The target is a LytR/AlgR family response regulator transcription factor from Sphingobacterium.

Target sequence: MEKIRCIGIDDEPLGREVIESFIADVPFLNLSGSFGDPLEALLYLLNNPADIVFSDIQMPKLDGMALVKSLSNPPVIIFITAHRDFALDGFDAGATDYLVKPVRFDRFLKAVNRAKEFVNNRQPSSVHQIST

Starting antibody Fv, with heavy (HC) and light (LC) chains each numbered sequentially: VH: EVQLQESGPSLVKPSQTLSLTCSVTGDIFSVYSLSWIRKFPGNKLEYMGYIFLEDDIYYHPSLKSRISITRDTSKNQYYLQLNSVTTEDTATYYCASDGLAVWGAGTTVTVSS VL: DIVLTQSPATLSVTPGDSVSLSCRASQSIYSNLHWYQQKSHESPRLLIKYASRLASGIPSRFSGSGSGTDFTLSINSVETEDFGMYFCQQTNTDPTTFGGGTKLEIK

A model of the two together, with the target as the first chain:
């Protein structure tokens, strides 16, 4: 079975490393891509499947988020922010959850488990097996 | 720093149960998952399964009918049980933590009459 | 199961040479490919995670590249402590699988 596909978006290399390390600690996740440039990530999402997007980028570029949300199988979006005020902007853009830096693993795992339930409800064969 | 150490018998007879323990020392609270891996003669590695947190367990499909992975949180120990062994189960057995970043020293188990 | 094919099976080199080891997956695994070193009488040691991310404490002469199906581990200026076995592992699809290994040996 393929694992839950994740990508990370953070313009700082150390921020990307934190998310990659957390993904490595959760055995049902895999890392499909890790991007410093949100345009590169958007192009990836238009051409490749993803189940969860972790994004540090506070979006003056949230027009790309509307495009991602219009995909036939849109990913679950989890924003990562230094401040709670930025998290509210993420909810206005349709994010499923947010994480406040420094990200604790227990909060990361709660967000991932919630996203996993959403992703599994979209996969007909997996959803039927899990739901029953 | 986390240290892992496997322990158990070095010789097991065919049809018996192989039981191994992985003891975790050091920064034990940084371990979220524990995996079992074995290396056959001839350098072939096989991932056997993991336990994640308390109760999220995965077994390799070829072993699912005879493998058990458990933990005792109070002792900081993890256990591998492999039933009905054959000579083909002769291998060096390793435990490894989170993303296989830390490995135990390994324990060689021979299955022979 | 996803098959990982490593080549060459054995690579004989002199210390100071630069080498590349190949790992090919039977289907796309994106960047979910990890590299391990195992010296004689030692346990495996994580070198590279997610195709290109150097693991903690690993010398910078090691590097990884690739995505999809074709992956490379590079060692710039091999040192005497680098001789041993090298394995790739995929974590994209269960069951997690390993390649057959490349033996790096002194010429």
């Amino acid at each position: 079975m393929e694992k839950i596909r994740c990508i990370g978006i953070d313009d700082e290399p150390l921020g990307r490393e934190v998310i990659e390390s957390f993904i490595a600690d959760v055995p049902f996740l895999n890392l499909s891509g890790s991007f410093g440039d949100p345009l590169e990530a958007l192009l990836y999402l238009l051409n490749n499947p993803a189940d969860i997007v972790f994004s540090d980028i506070q979006m003056p570029k949230l027009d790309g988020m509307a495009l991602v949300k219009s995909l036939s199988n849109p990913p679950v979006i989890i924003f990562i922010t230094a401040h709670r005020d930025f998290a509210l902007d993420g909810f206005d853009a349709g994010a499923t959850d947010y994480l406040v830096k420094p990200v604790r693993f227990d909060r990361f795992l709660k967000a991932v488990n919630r996203a996993k339930e959403f992703v599994n409800n979209r996969q007909p064969s997996s959803v039927h097996q899990i739901s029953t | 720093e986390v240290q892992l150490q496997e322990s158990g018998p070095s010789l097991v007879k065919p049809s018996q149960t192989l039981s191994l323990t992985c003891s975790v020392t050091g920064d034990i609270f940084s371990v979220y998952s524990l995996s079992w891996i074995r290396k056959f003669p001839g350098n072939k590695l096989e991932y056997m399964g993991y336990i994640f947190l308390e109760d999220d367990i995965y077994y390799h499909p070829s072993l699912k009918s005879r493998i058990s992975i458990t933990r005792d949180t109070s002792k900081n120990q993890y256990y591998l049980q492999l039933n009905s062994v054959t000579t083909e189960d002769t291998a060096t057995y390793y435990c490894a933590s989170d993303g296989l970043a830390v490995w135990g020293a390994g324990t060689t188990v021979t299955v022979s009459s | 199961d996803i098959v990982l094919t490593q080549s060459p099976a054995t690579l004989s080199v002199t210390p100071g040479d630069s080498v590349s080891l190949s790992c090919r997956a039977s289907q796309s695994i994106y960047s979910n490919l990890h590299w391990y070193q195992q010296k004689s009488h030692e346990s495996p040691r994580l070198l590279i995670k997610y195709a290109s991310r150097l693991a903690s404490g690993i010398p910078s002469r090691f590097s990884g590249s690739g995505s999809g199906t074709d992956f490379t581990l590079s060692i710039n200026s091999v040192e005497t402590e680098d001789f041993g076995m090298y394995f790739c592992q995929q974590t994209n699809t269960d069951p997690t699988t390993f390649g057959g290994g490349t033996k790096l040996e002194i010429k």

Every structure and binding effect described here is a computational prediction, not a measurement.

What does HC Phe52→Arg/Leu53→Val do? This candidate is predicted to bind much more weakly than the starting baseline. HC Phe52 rests against target Val26, Pro27 and Leu109, while HC Leu53 only grazes Leu109. The variant has no reliable pose. A charge probably suits this hydrophobic patch poorly, though the two changes cannot be separated.

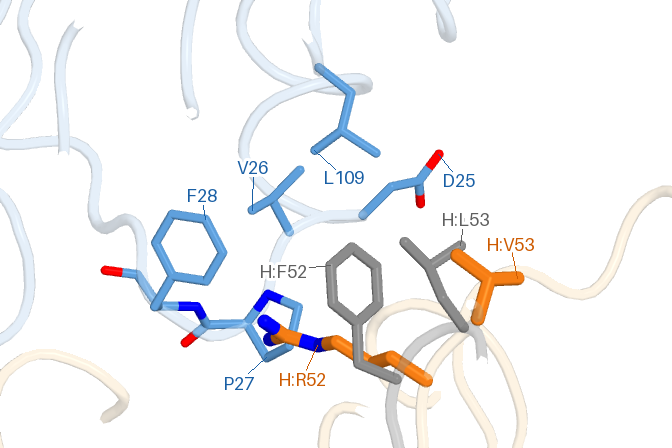
HC Phe52→Arg/Leu53→Val is overlaid on the earlier pose near target Val26, Pro27 and Leu109, with old side chains gray, new ones orange and target residues blue. Throughout, dashed lines are the polar contacts of just the one model drawn; only those that persist from model to model count as bonds in the text.

How does LC Ser31→Ala/Asn92→Ile fare? It is a far poorer predicted binder and cannot be placed confidently. LC Ser31 hardly reaches the target, but LC Asn92 hydrogen-bonds to target Asn30 through both backbone and side chain. Isoleucine cannot make the side-chain bond, which may contribute.

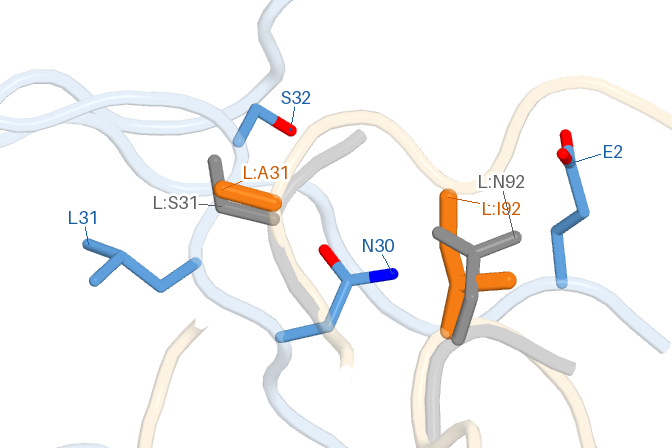
LC Ser31→Ala/Asn92→Ile is overlaid on the earlier pose near target Asn30, Leu31 and Ser32.

What follows from HC Glu54→Asp? Predicted binding is much worse, with no dependable pose. The change keeps the charge and shortens a side chain that has no steady target contact, so the contacts do not explain the result.

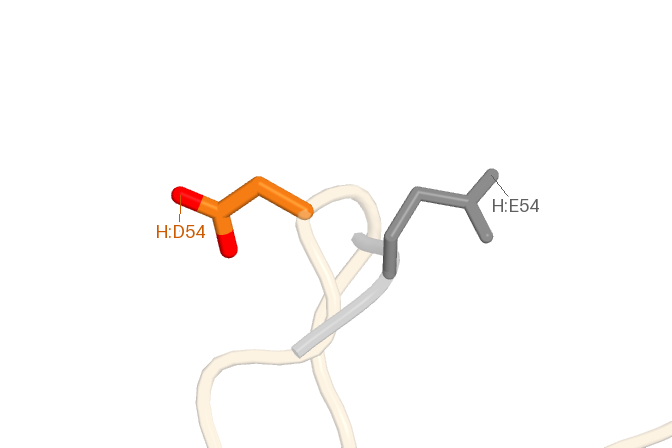
HC Glu54→Asp is overlaid on the earlier pose.

What about HC Tyr32→Asn? The change is predicted to be beneficial and enters the baseline. In this first heavy-chain loop, both residues lie against target Phe105. The contact evidently needs no aromatic ring, although it does not reveal why a small amide is preferred.

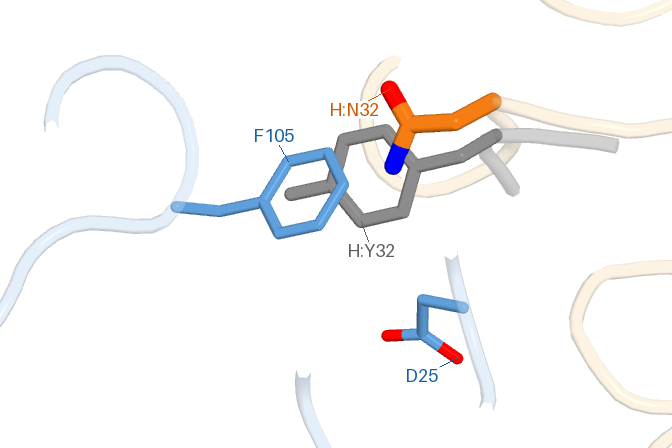
HC Tyr32→Asn appears with target Asp25 and Phe105.

How does LC Ser31→Asp/Thr91→Ser compare? It is predicted to bind far more weakly, and no clear pose emerges. LC Ser31 only brushes target Leu31, and LC Thr91 bonds to target Lys3 through its backbone, as serine also could. Either the added charge or the lost methyl group might be responsible.

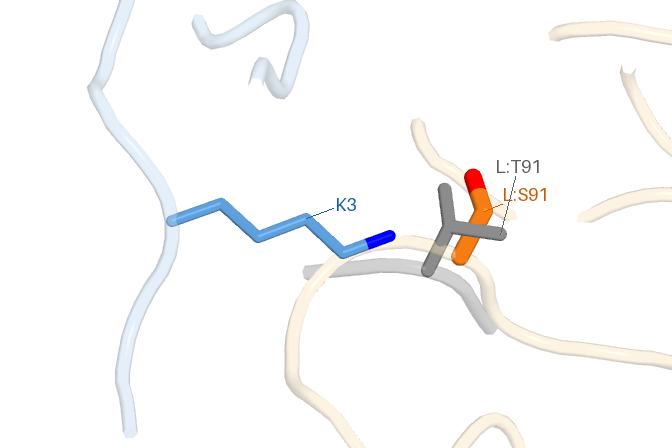
LC Thr91→Ser appears with target Lys3.

What happens with HC Ala101→Arg? The candidate is predicted to bind more tightly and becomes the baseline. Alanine in this third heavy-chain loop makes no lasting contact, whereas the long, positive arginine forms a salt bridge with target Asp25. HC Phe52 also gains contact with target Phe105, and both additions plausibly help.

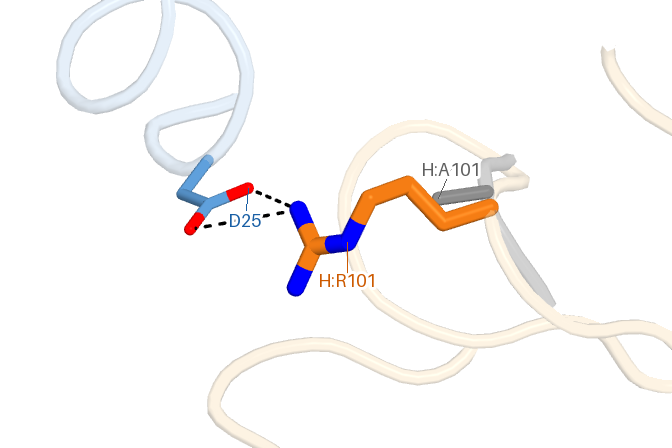
HC Ala101→Arg is shown beside target Asp25.

What is the effect of LC Asn92→Asp/Asp94→Tyr? The result is a better predicted binder, and both changes in this third light-chain loop are carried forward. LC Asp92 keeps only the backbone bond to target Asn30. At LC position 94, a salt bridge with target Lys3 gives way to ring packing on Lys3 and Pro27.

Elsewhere, HC Asn32 gains backbone and side-chain hydrogen bonds to target Asp25, while HC Arg101 loses its salt bridge and HC Asp98 no longer holds a like charge close to Asp25. The gain may reflect this rearrangement, and neither change can take sole credit.

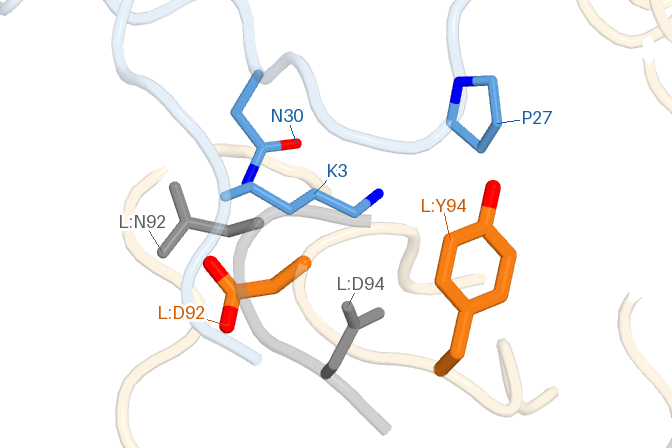
LC Asn92→Asp/Asp94→Tyr appears with target Lys3, Pro27 and Asn30.

Where does HC Phe52→Tyr/LC Asp92→Trp lead? It is predicted to bind much worse and lacks a trustworthy pose. HC Phe52 now touches target Asp25, Val26, Pro27, Phe105 and Leu109, a largely nonpolar site that may not accept a hydroxyl. Bulky tryptophan could also disturb the backbone bond from LC position 92 to target Asn30.

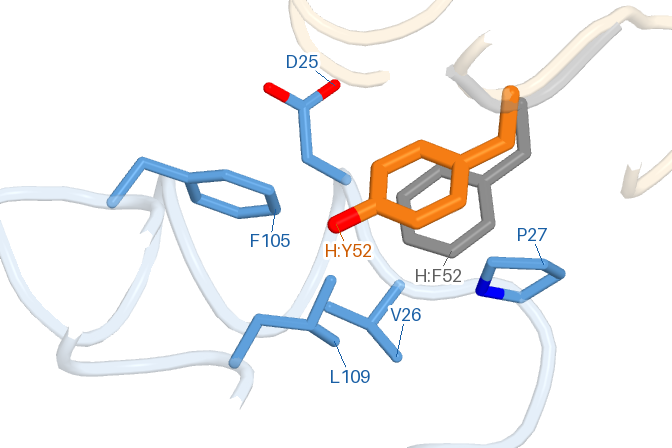
HC Phe52→Tyr is overlaid on the earlier pose near target Val26, Pro27, Phe105 and Leu109.

How does HC Asp98→Arg turn out? The change is predicted to be deleterious. Aspartate only skims target Ala24 and Asp25, while arginine hydrogen-bonds to target Ser21. However, HC Asn32 and Ser33 lose their packing on target Asp25, and HC Ser33 its backbone bond. These losses seem to outweigh the new bond and some light-chain gains.

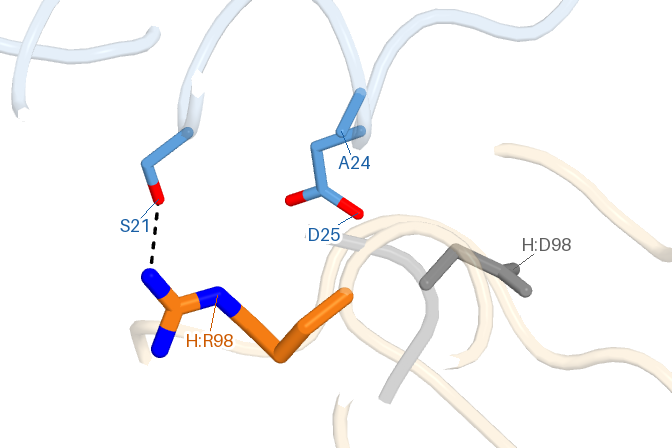
HC Asp98→Arg is shown with target Ser21, Ala24 and Asp25.

What does LC Tyr94→Phe do? Predicted binding becomes far weaker. Without its hydroxyl, the ring lies against target Met1 and Lys3 and leaves Pro27. HC Asn32 and Ser33 lose their backbone bonds to target Asp25, which again sits near HC Asp98. The hydroxyl has no steady bond to the target in the baseline, so its role may be indirect.

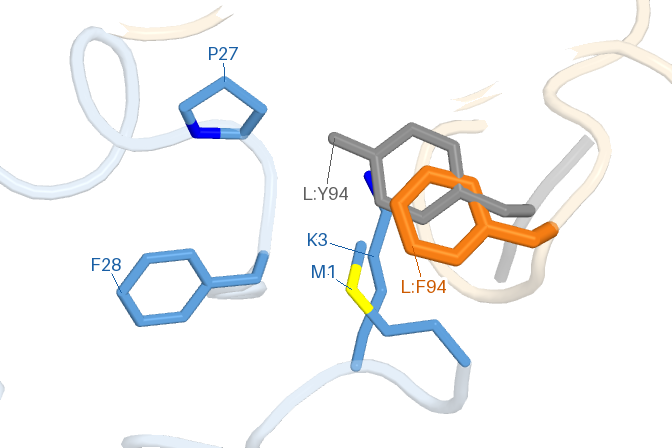
LC Tyr94→Phe appears near target Met1, Lys3 and Pro27, with the old binder overlaid on the new pose.

And HC Phe52→Tyr/LC Tyr50→Lys? This is a much poorer predicted binder, with no credible placement. It puts a hydroxyl at the hydrophobic patch and replaces the ring resting on target Leu31 with a flexible, charged chain. Both candidates containing HC Tyr52 fare badly, but neither isolates it.

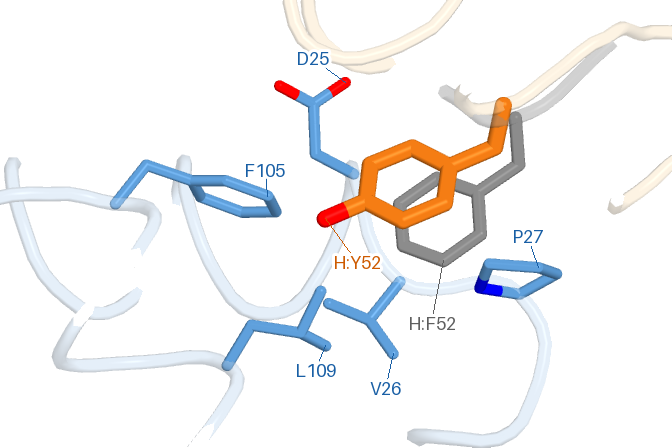
HC Phe52→Tyr is laid onto the earlier pose beside target Asp25, Val26, Pro27, Phe105 and Leu109.

What comes of LC Tyr94→His? It is predicted to bind much worse. Histidine contacts target Met1 and Lys3 and hydrogen-bonds to the Pro27 backbone. As with phenylalanine, however, packing on target Pro27 disappears, along with the backbone bonds from HC Asn32 and Ser33 to target Asp25. Tyrosine may therefore help seat both chains.

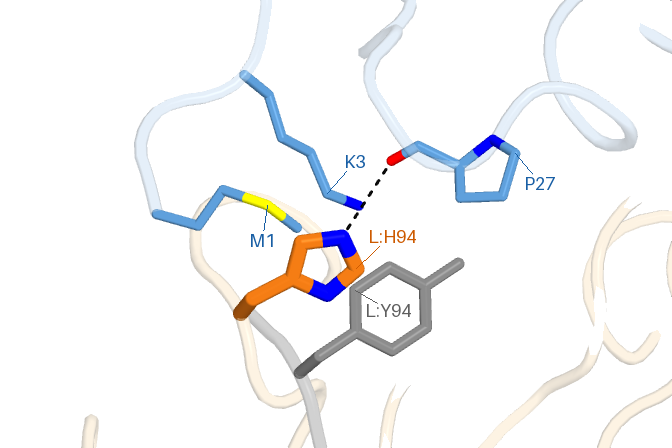
LC Tyr94→His appears with target Met1, Lys3 and Pro27.

How does HC Asn32→Ser/LC Asp92→Glu compare? The pair is predicted to bind more weakly. The shorter HC Ser32 still touches target Phe105 but gives up Asp25, as do HC Ser33 and Phe52. LC Glu92 adds a side-chain bond to target Asn30, and HC Arg101 regains its salt bridge, apparently without making up the loss.

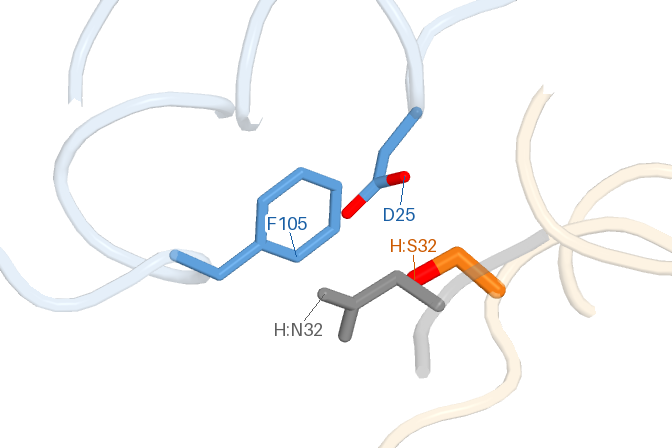
HC Asn32→Ser is shown with target Asp25 and Phe105.

What happens with HC Asn32→Lys/LC Tyr94→Glu? Together they are predicted to be strongly deleterious, leaving the pose uncertain. Lysine removes the amide that bonds to target Asp25, and glutamate removes the ring on target Lys3 and Pro27. Offering opposite charges to Asp25 and Lys3 seems no substitute for that fit.

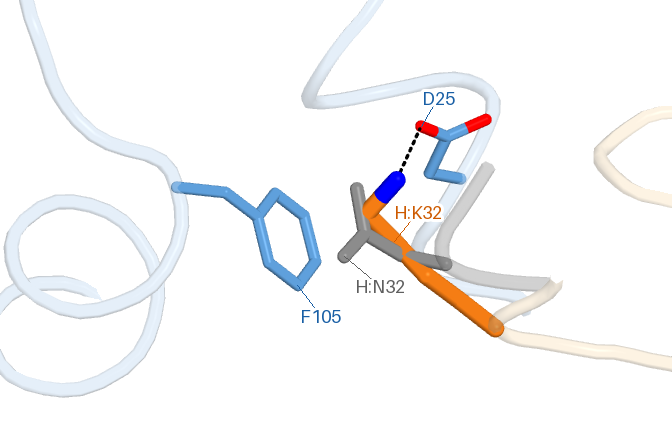
HC Asn32→Lys appears beside target Asp25 and Phe105.

What is the effect of HC Phe52→Leu? The candidate is predicted to bind far more weakly and finds no convincing pose. Leucine is nonpolar too, so this lone change suggests that the patch around target Val26, Pro27, Phe105 and Leu109 needs the size or flat shape of phenylalanine.

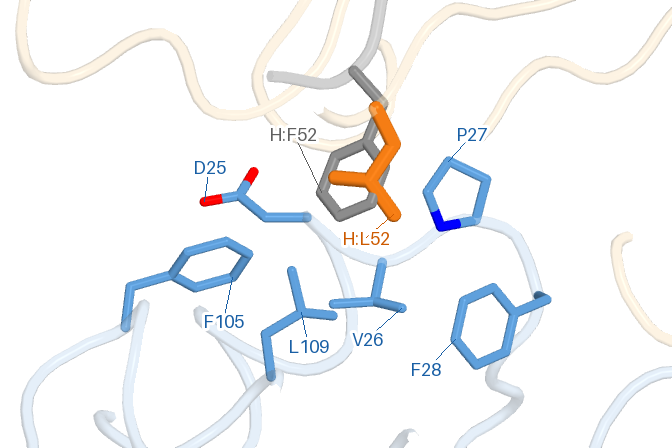
HC Phe52→Leu is overlaid on the earlier pose near target Val26, Pro27, Phe105 and Leu109.

How does HC Asp56→Leu fare? It is a far poorer predicted binder. Aspartate scarcely meets target Pro27, whereas leucine settles against target Phe28. The pose shifts, and HC Asn32 loses its bonds and packing with target Asp25, so the new hydrophobic contact appears to cost more than it brings.

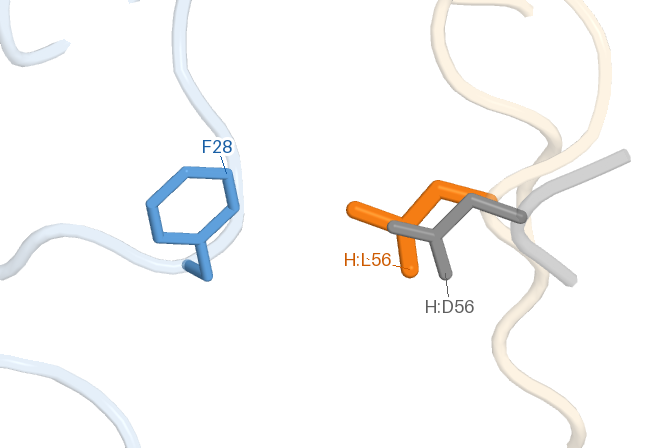
HC Asp56→Leu appears near target Phe28, with the old binder overlaid on the new pose.

The best design carries HC Tyr32→Asn/Ala101→Arg and LC Asn92→Asp/Asp94→Tyr. It is predicted to bind far better than the start, with moderate confidence in the modelled interface.

Its sequence: VH: EVQLQESGPSLVKPSQTLSLTCSVTGDIFSVNSLSWIRKFPGNKLEYMGYIFLEDDIYYHPSLKSRISITRDTSKNQYYLQLNSVTTEDTATYYCASDGLRVWGAGTTVTVSS VL: DIVLTQSPATLSVTPGDSVSLSCRASQSIYSNLHWYQQKSHESPRLLIKYASRLASGIPSRFSGSGSGTDFTLSINSVETEDFGMYFCQQTDTYPTTFGGGTKLEIK

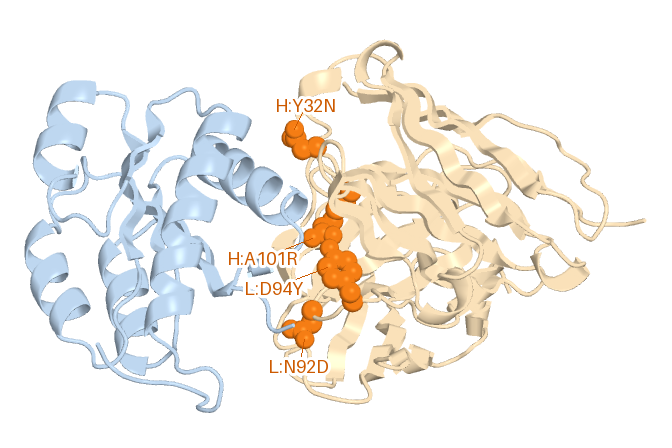
The whole final complex shows the target in pale blue, the binder in pale orange and the changed side chains as orange spheres.

The predictions favor phenylalanine at HC 52 on the target's hydrophobic patch, and tyrosine at LC 94 against target Lys3 and Pro27. HC Tyr50 and LC Tyr50 add packing on target Pro27 and Leu31, respectively. Around target Asp25, they favor the small amide of HC Asn32, supported by backbone bonds from HC Ser33 and Gly99. Arginine is preferred to alanine at HC 101, although its salt bridge does not persist.

On the light chain, positive Lys49 pairs with target Glu17 and Glu20, and LC Arg53 with Glu20. The backbones of LC Thr91 and Asp92 hold target Lys3 and Asn30. The predictions argue against replacing HC Phe52 or LC Tyr94, shortening HC Glu54, or gaining new contacts at the expense of the hydrogen bonds around target Asp25.